Q: The target is an anti-sigma factor antagonist from Microbacteriaceae: MTITTETIEPDITILNVGDRLTASSAQELRAAVRRAVDAGSPRIVVELSEVRVMDSSGLGALVSALKIARQAGGDLRIASPSRQVAMALTLSNLDRLLVGFDCAAAAYRE

The starting antibody, with heavy (HC) and light (LC) chains each numbered sequentially, is: VH: EVQLVESGGGLVQPKGSLKLSCAASGFTFSDYLMNWVRQAPGKGLEWVARIRTKKNKYVTYYADSVKDRFTISRDDSQSMLYLQMNNLKTEDTAMYYCVRSSGEYWGQGTSVTVSS VL: DIQMTQSPASLSASVGETVTITCRASGNIFGYLAWFQQKQGKSPQLLVYNAKNLADGVPSRFSGSGSGTQYSLKINSLQPEDFGSYYCQHTLGNEGTFGGGTKLEIK

A: All structures and outcomes here are computed predictions, not measurements.

Q: Would LC tyrosine 32 to proline with LC tyrosine 49 to arginine loosen the starting design's grip?

A: Yes, its predicted grip loosens. LC Pro32 trades the tyrosine's packing on target Pro81 and Gly100 for Phe101 and Asp102, while LC Arg49 only grazes the target. The pose shifts, and the starting design remains the reference.

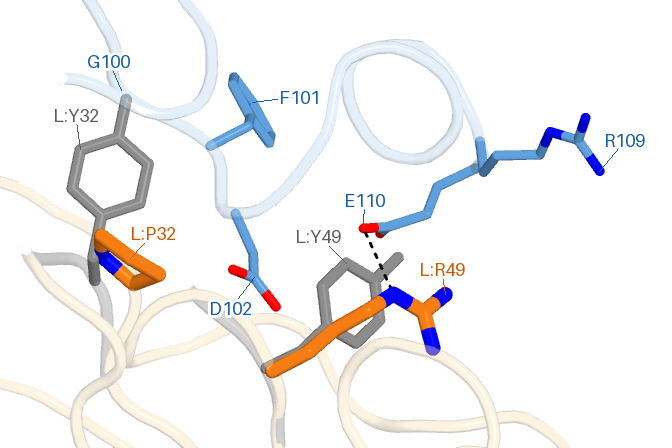
LC tyrosine 32 to proline and tyrosine 49 to arginine near target Gly100, Asp102 and Arg109, old binder overlaid on the new pose (old side chains gray, new orange, target blue). Only one of the repeated predictions is pictured each time, with dashes for its possible hydrogen bonds; the text follows the consensus of the predictions, so the two can differ.

Q: Is HC aspartate 31 to glutamine with LC tyrosine 32 to glutamine a downgrade?

A: Yes, a large predicted downgrade, with no reliable pose. Removing the negative charge near target Glu6 looks harmless, so losing the ring against Pro81 may be the cost.

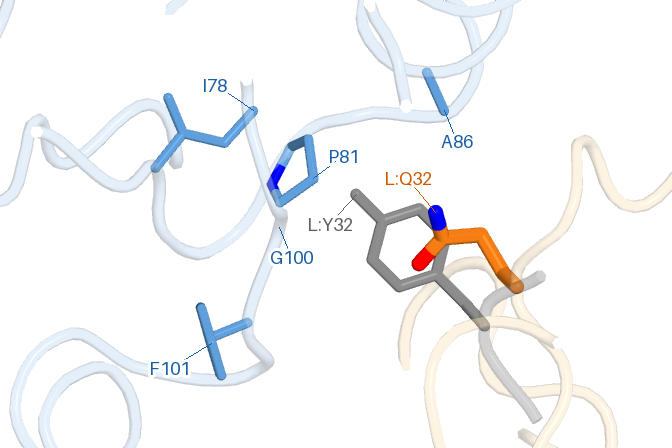
LC tyrosine 32 to glutamine near target Pro81 and Gly100.

Q: What does HC aspartate 31 to serine with LC phenylalanine 30 to isoleucine do to affinity?

A: It reduces predicted affinity. The serine only brushes target Ala105. The isoleucine keeps target Ala86 and Thr90 but misses Met87, suggesting that a broad ring covers this helix better.

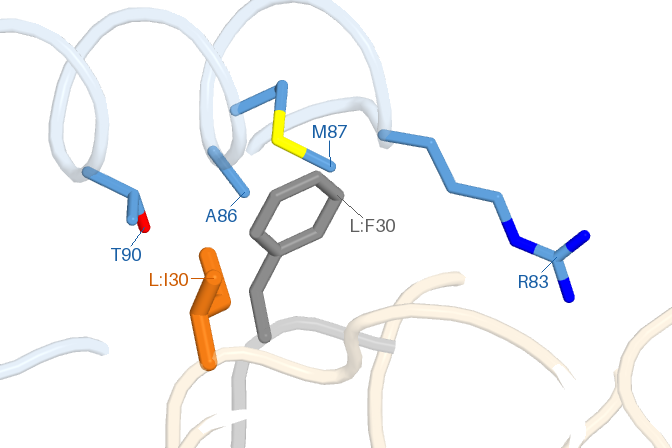
LC phenylalanine 30 to isoleucine near target Ala86, Met87 and Thr90.

Q: Does HC serine 102 to phenylalanine with LC leucine 92 to glycine strengthen or weaken binding?

A: It is predicted to weaken it greatly, leaving the pose uncertain. Phenylalanine lacks the hydroxyl that bonds to target Asp102, and glycine has no side chain to rest on target Arg83.

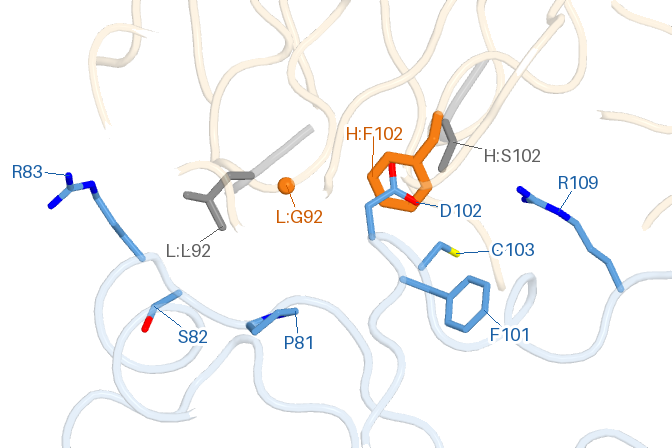
HC serine 102 to phenylalanine and LC leucine 92 to glycine, overlaid on the earlier pose near target Arg83 and Asp102.

Q: Does HC glutamate 104 to lysine with LC phenylalanine 30 to tyrosine make a stronger binder?

A: Yes, stronger in the model, and it becomes the reference. HC Lys104 replaces a salt bridge to target Arg109 with a hydrogen bond to its backbone and packing on Glu110. That arginine now pairs with HC Asp31 and hydrogen-bonds to HC Tyr32, a rearrangement that may explain the gain. LC Tyr30 keeps the phenylalanine's helix contacts.

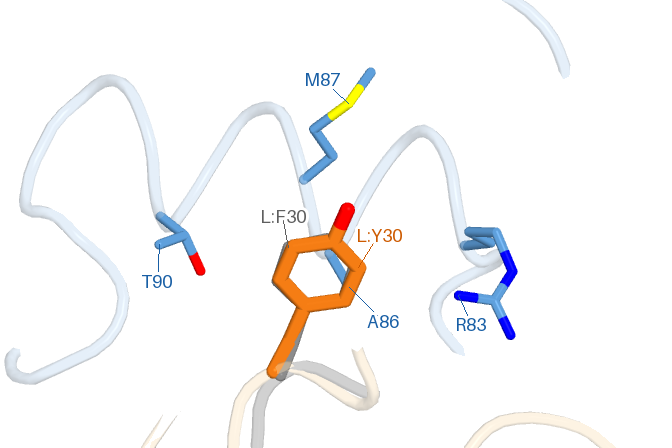
LC phenylalanine 30 to tyrosine near target Ala86, Met87 and Thr90.

Q: How do HC leucine 33 to asparagine and LC tyrosine 32 to aspartate affect how favourable binding is?

A: Predicted favourability drops sharply, and no dependable pose emerges. Polar groups probably substitute poorly for the leucine against target Cys103 and the ring against Pro81, Ala86 and Gly100.

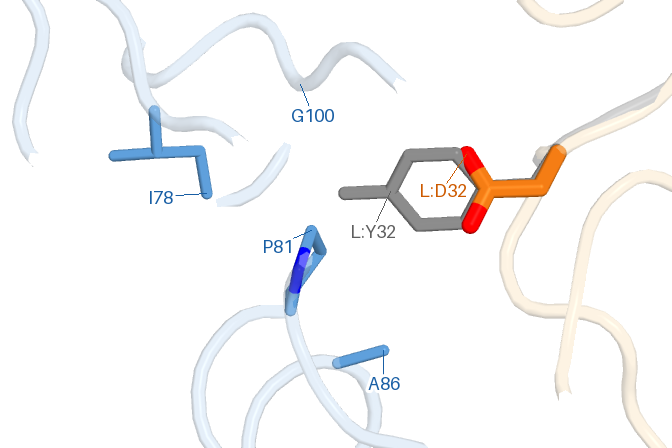
LC tyrosine 32 to aspartate, overlaid on the earlier pose near target Pro81 and Gly100.

Q: Would LC tyrosine 32 to phenylalanine with LC asparagine 50 to serine lose grip?

A: No, the modelled grip stays about the same, so the reference stands. The ring still covers target Pro81 and Gly100, and the serine preserves the hydrogen bond to the Gly100 backbone. The tyrosine's hydroxyl seems dispensable.

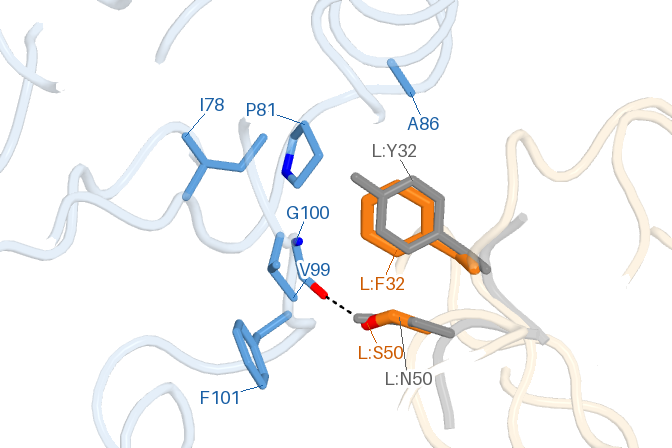
LC tyrosine 32 to phenylalanine and asparagine 50 to serine near target Pro81 and Gly100.

Q: Should HC leucine 33 to valine with HC arginine 50 to tyrosine count as a downgrade?

A: Yes, a steep one in the prediction, without a trustworthy pose. Tyrosine cannot reproduce the salt bridge to target Asp102, and the shorter valine may fit less well against Cys103.

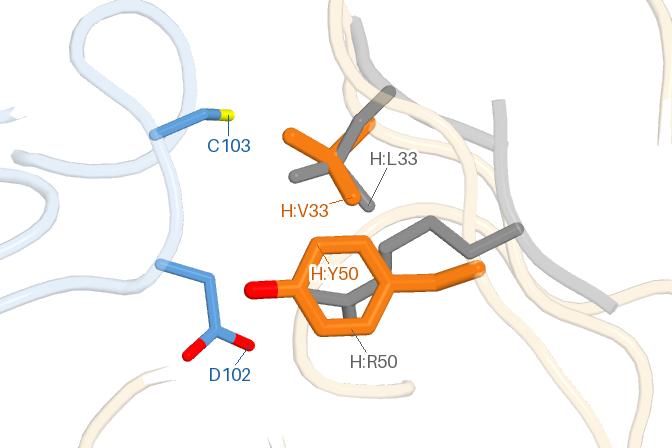
HC leucine 33 to valine and arginine 50 to tyrosine near target Asp102 and Cys103.

Q: What happens to affinity with HC arginine 52 to lysine and HC serine 102 to threonine?

A: Predicted affinity falls a long way. The arginine hydrogen-bonds to target Ser80 and the Asp102 backbone, whereas lysine merely skims Ser80. The threonine gains packing on Asp102, so the likelier problem is that charge alone cannot replace arginine's forked set of hydrogen-bond donors.

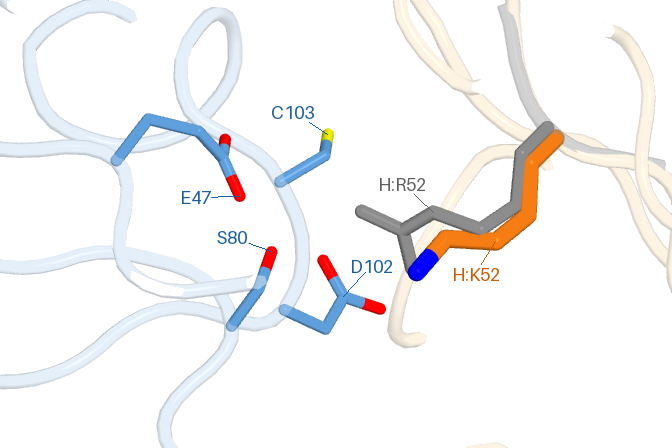
HC arginine 52 to lysine near target Glu47, Ser80 and Asp102.

Q: Does HC arginine 100 to histidine with LC aspartate 56 to serine help or hurt binding?

A: It is predicted to hurt. Their faint contacts with target Arg109 and Glu110, respectively, disappear. The cost may be indirect, since HC Arg50 also loses its salt bridge to target Asp102.

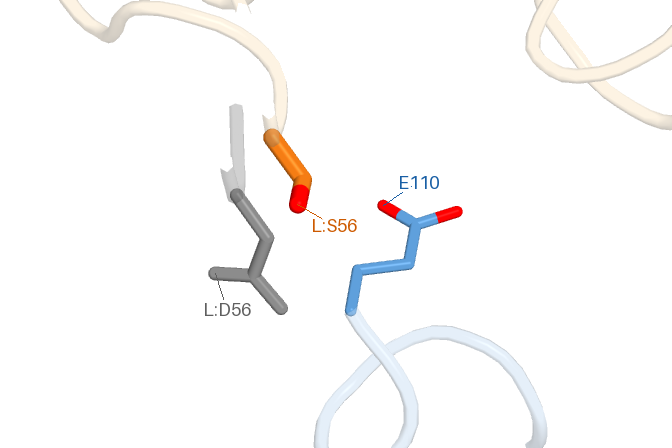
LC aspartate 56 to serine near target Glu110.

Q: Is the candidate with HC lysine 55 to leucine and LC tyrosine 32 to tryptophan stronger than the reference?

A: Yes, it is predicted stronger and becomes the reference. The leucine exchanges a salt bridge to target Glu6 for packing on Ile14, Asn16 and Glu47, along the target's strands. The tryptophan keeps target Pro81 and Gly100 and swaps Ala86 for Phe101. Either mutation could help by burying more nonpolar surface.

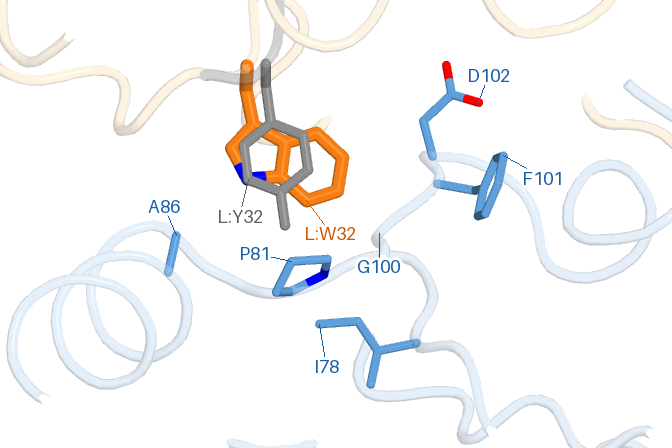
LC tyrosine 32 to tryptophan near target Pro81, Gly100 and Phe101.

Q: How does binding respond to HC leucine 33 to isoleucine with LC tryptophan 32 to lysine?

A: It becomes far less favourable in the model, and the pose is unresolved. Lysine offers no flat face to target Pro81, Gly100 and Phe101, though isoleucine's different branching beside Cys103 could also matter.

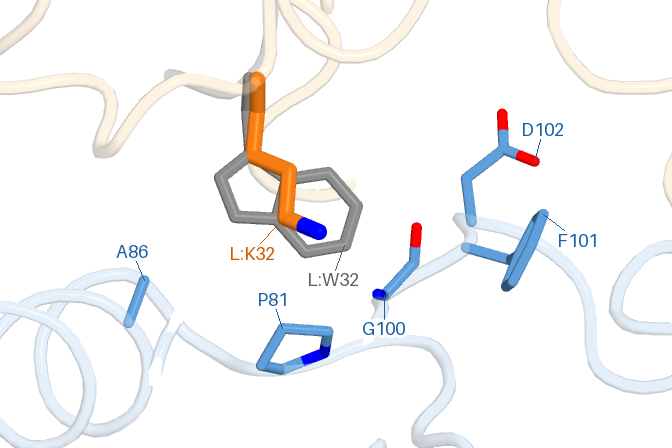
LC tryptophan 32 to lysine, overlaid on the earlier pose near target Pro81 and Phe101.

Q: Would LC tyrosine 30 to threonine with LC glycine 93 to arginine loosen the grip?

A: Yes, the predicted grip is much looser, with no convincing pose. Threonine is probably too small to span target Ala86, Met87 and Thr90, and arginine may crowd the spot where glycine grazes Pro81.

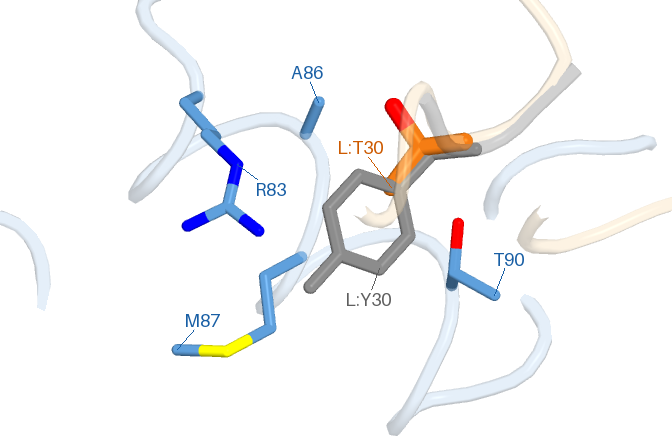
LC tyrosine 30 to threonine, overlaid on the earlier pose near target Ala86, Met87 and Thr90.

Q: Is HC aspartate 31 to glutamate with HC leucine 55 to phenylalanine a step down?

A: No, it is a predicted upgrade and becomes the reference. The longer glutamate keeps the salt bridge to target Arg109 and adds packing on Ile8. The phenylalanine leaves target Glu47 but spreads over Thr4, Thr5, Glu6, Ile14 and Asn16. This wider coverage apparently outweighs the hydrogen bonds lost by HC Arg52 and Asn56.

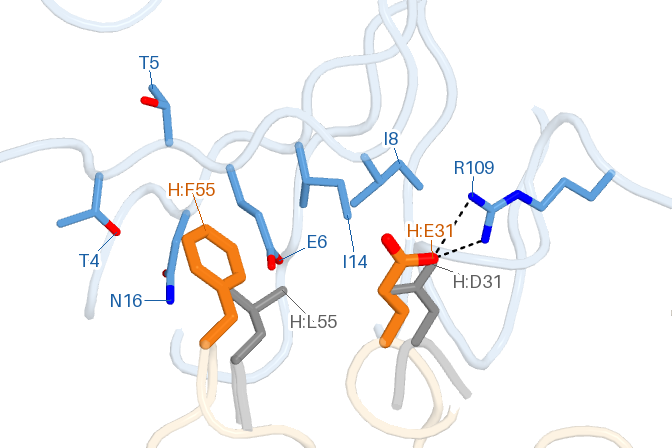
HC aspartate 31 to glutamate and leucine 55 to phenylalanine near target Glu6, Ile8, Ile14 and Arg109.

Q: What do HC leucine 33 to proline and LC threonine 91 to arginine do to affinity?

A: They leave predicted affinity about level, so the reference stays. Proline still packs on target Cys103, and the arginine turns a glancing contact with Asp102 into a salt bridge. That bridge may offset a cost from proline, or neither may matter much.

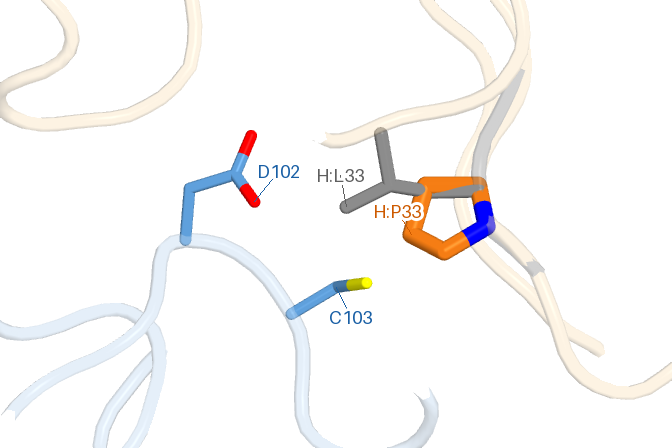
HC leucine 33 to proline near target Asp102 and Cys103.

Q: Does HC glutamate 31 to aspartate with LC glutamate 95 to proline strengthen or weaken binding?

A: It is predicted to weaken it. The aspartate retains target Ile8 and Arg109 but sits near Glu6, where like charges probably repel. LC position 95 makes no lasting contact either way, though proline could alter its loop.

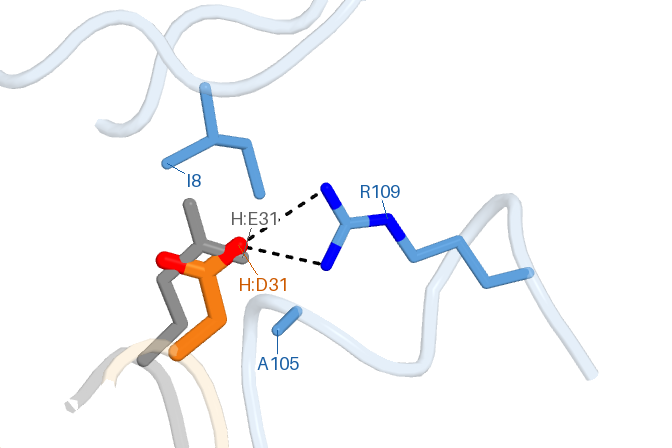
HC glutamate 31 to aspartate near target Ile8 and Arg109.

Q: Which design comes out best?

A: The one carrying HC Glu31, Phe55 and Lys104 with LC Tyr30 and Trp32. It is predicted to bind far better than the start, with a confidently modelled interface: VH: EVQLVESGGGLVQPKGSLKLSCAASGFTFSEYLMNWVRQAPGKGLEWVARIRTKFNKYVTYYADSVKDRFTISRDDSQSMLYLQMNNLKTEDTAMYYCVRSSGKYWGQGTSVTVSS VL: DIQMTQSPASLSASVGETVTITCRASGNIYGWLAWFQQKQGKSPQLLVYNAKNLADGVPSRFSGSGSGTQYSLKINSLQPEDFGSYYCQHTLGNEGTFGGGTKLEIK

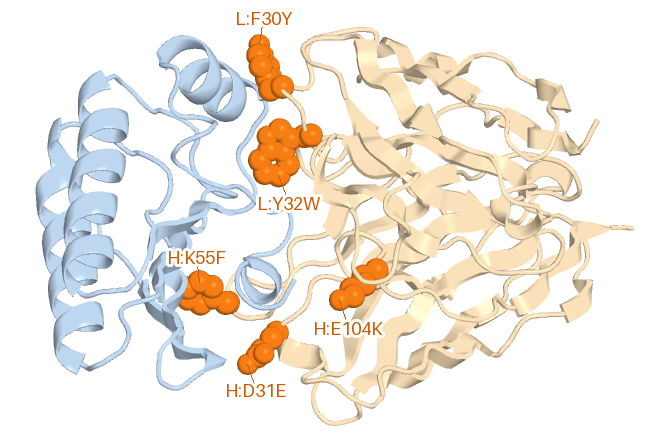
The final complex, target pale blue and binder pale orange, with side chains that differ from the start as orange spheres.

Q: What does this target want from a binder?

A: The predictions favour aromatic rings at three sites: LC 30 on the target's Ala86–Thr90 helix, LC 32 over its Pro81, Gly100 and Phe101, and HC 55 across its strands near Ile14.

They also favour HC Arg50 paired with target Asp102, HC Arg52 reaching Glu47 and Ser80, and glutamate at HC 31 meeting Arg109. Nonpolar packing suits HC 33 against target Cys103 and LC 92 against Arg83, while LC 50 suits a hydrogen-bond donor for the Gly100 backbone.

They disfavour losing either LC ring, replacing those two arginines, or putting an acid close to target Glu6. Because every mutation comes paired with another, each preference remains an inference.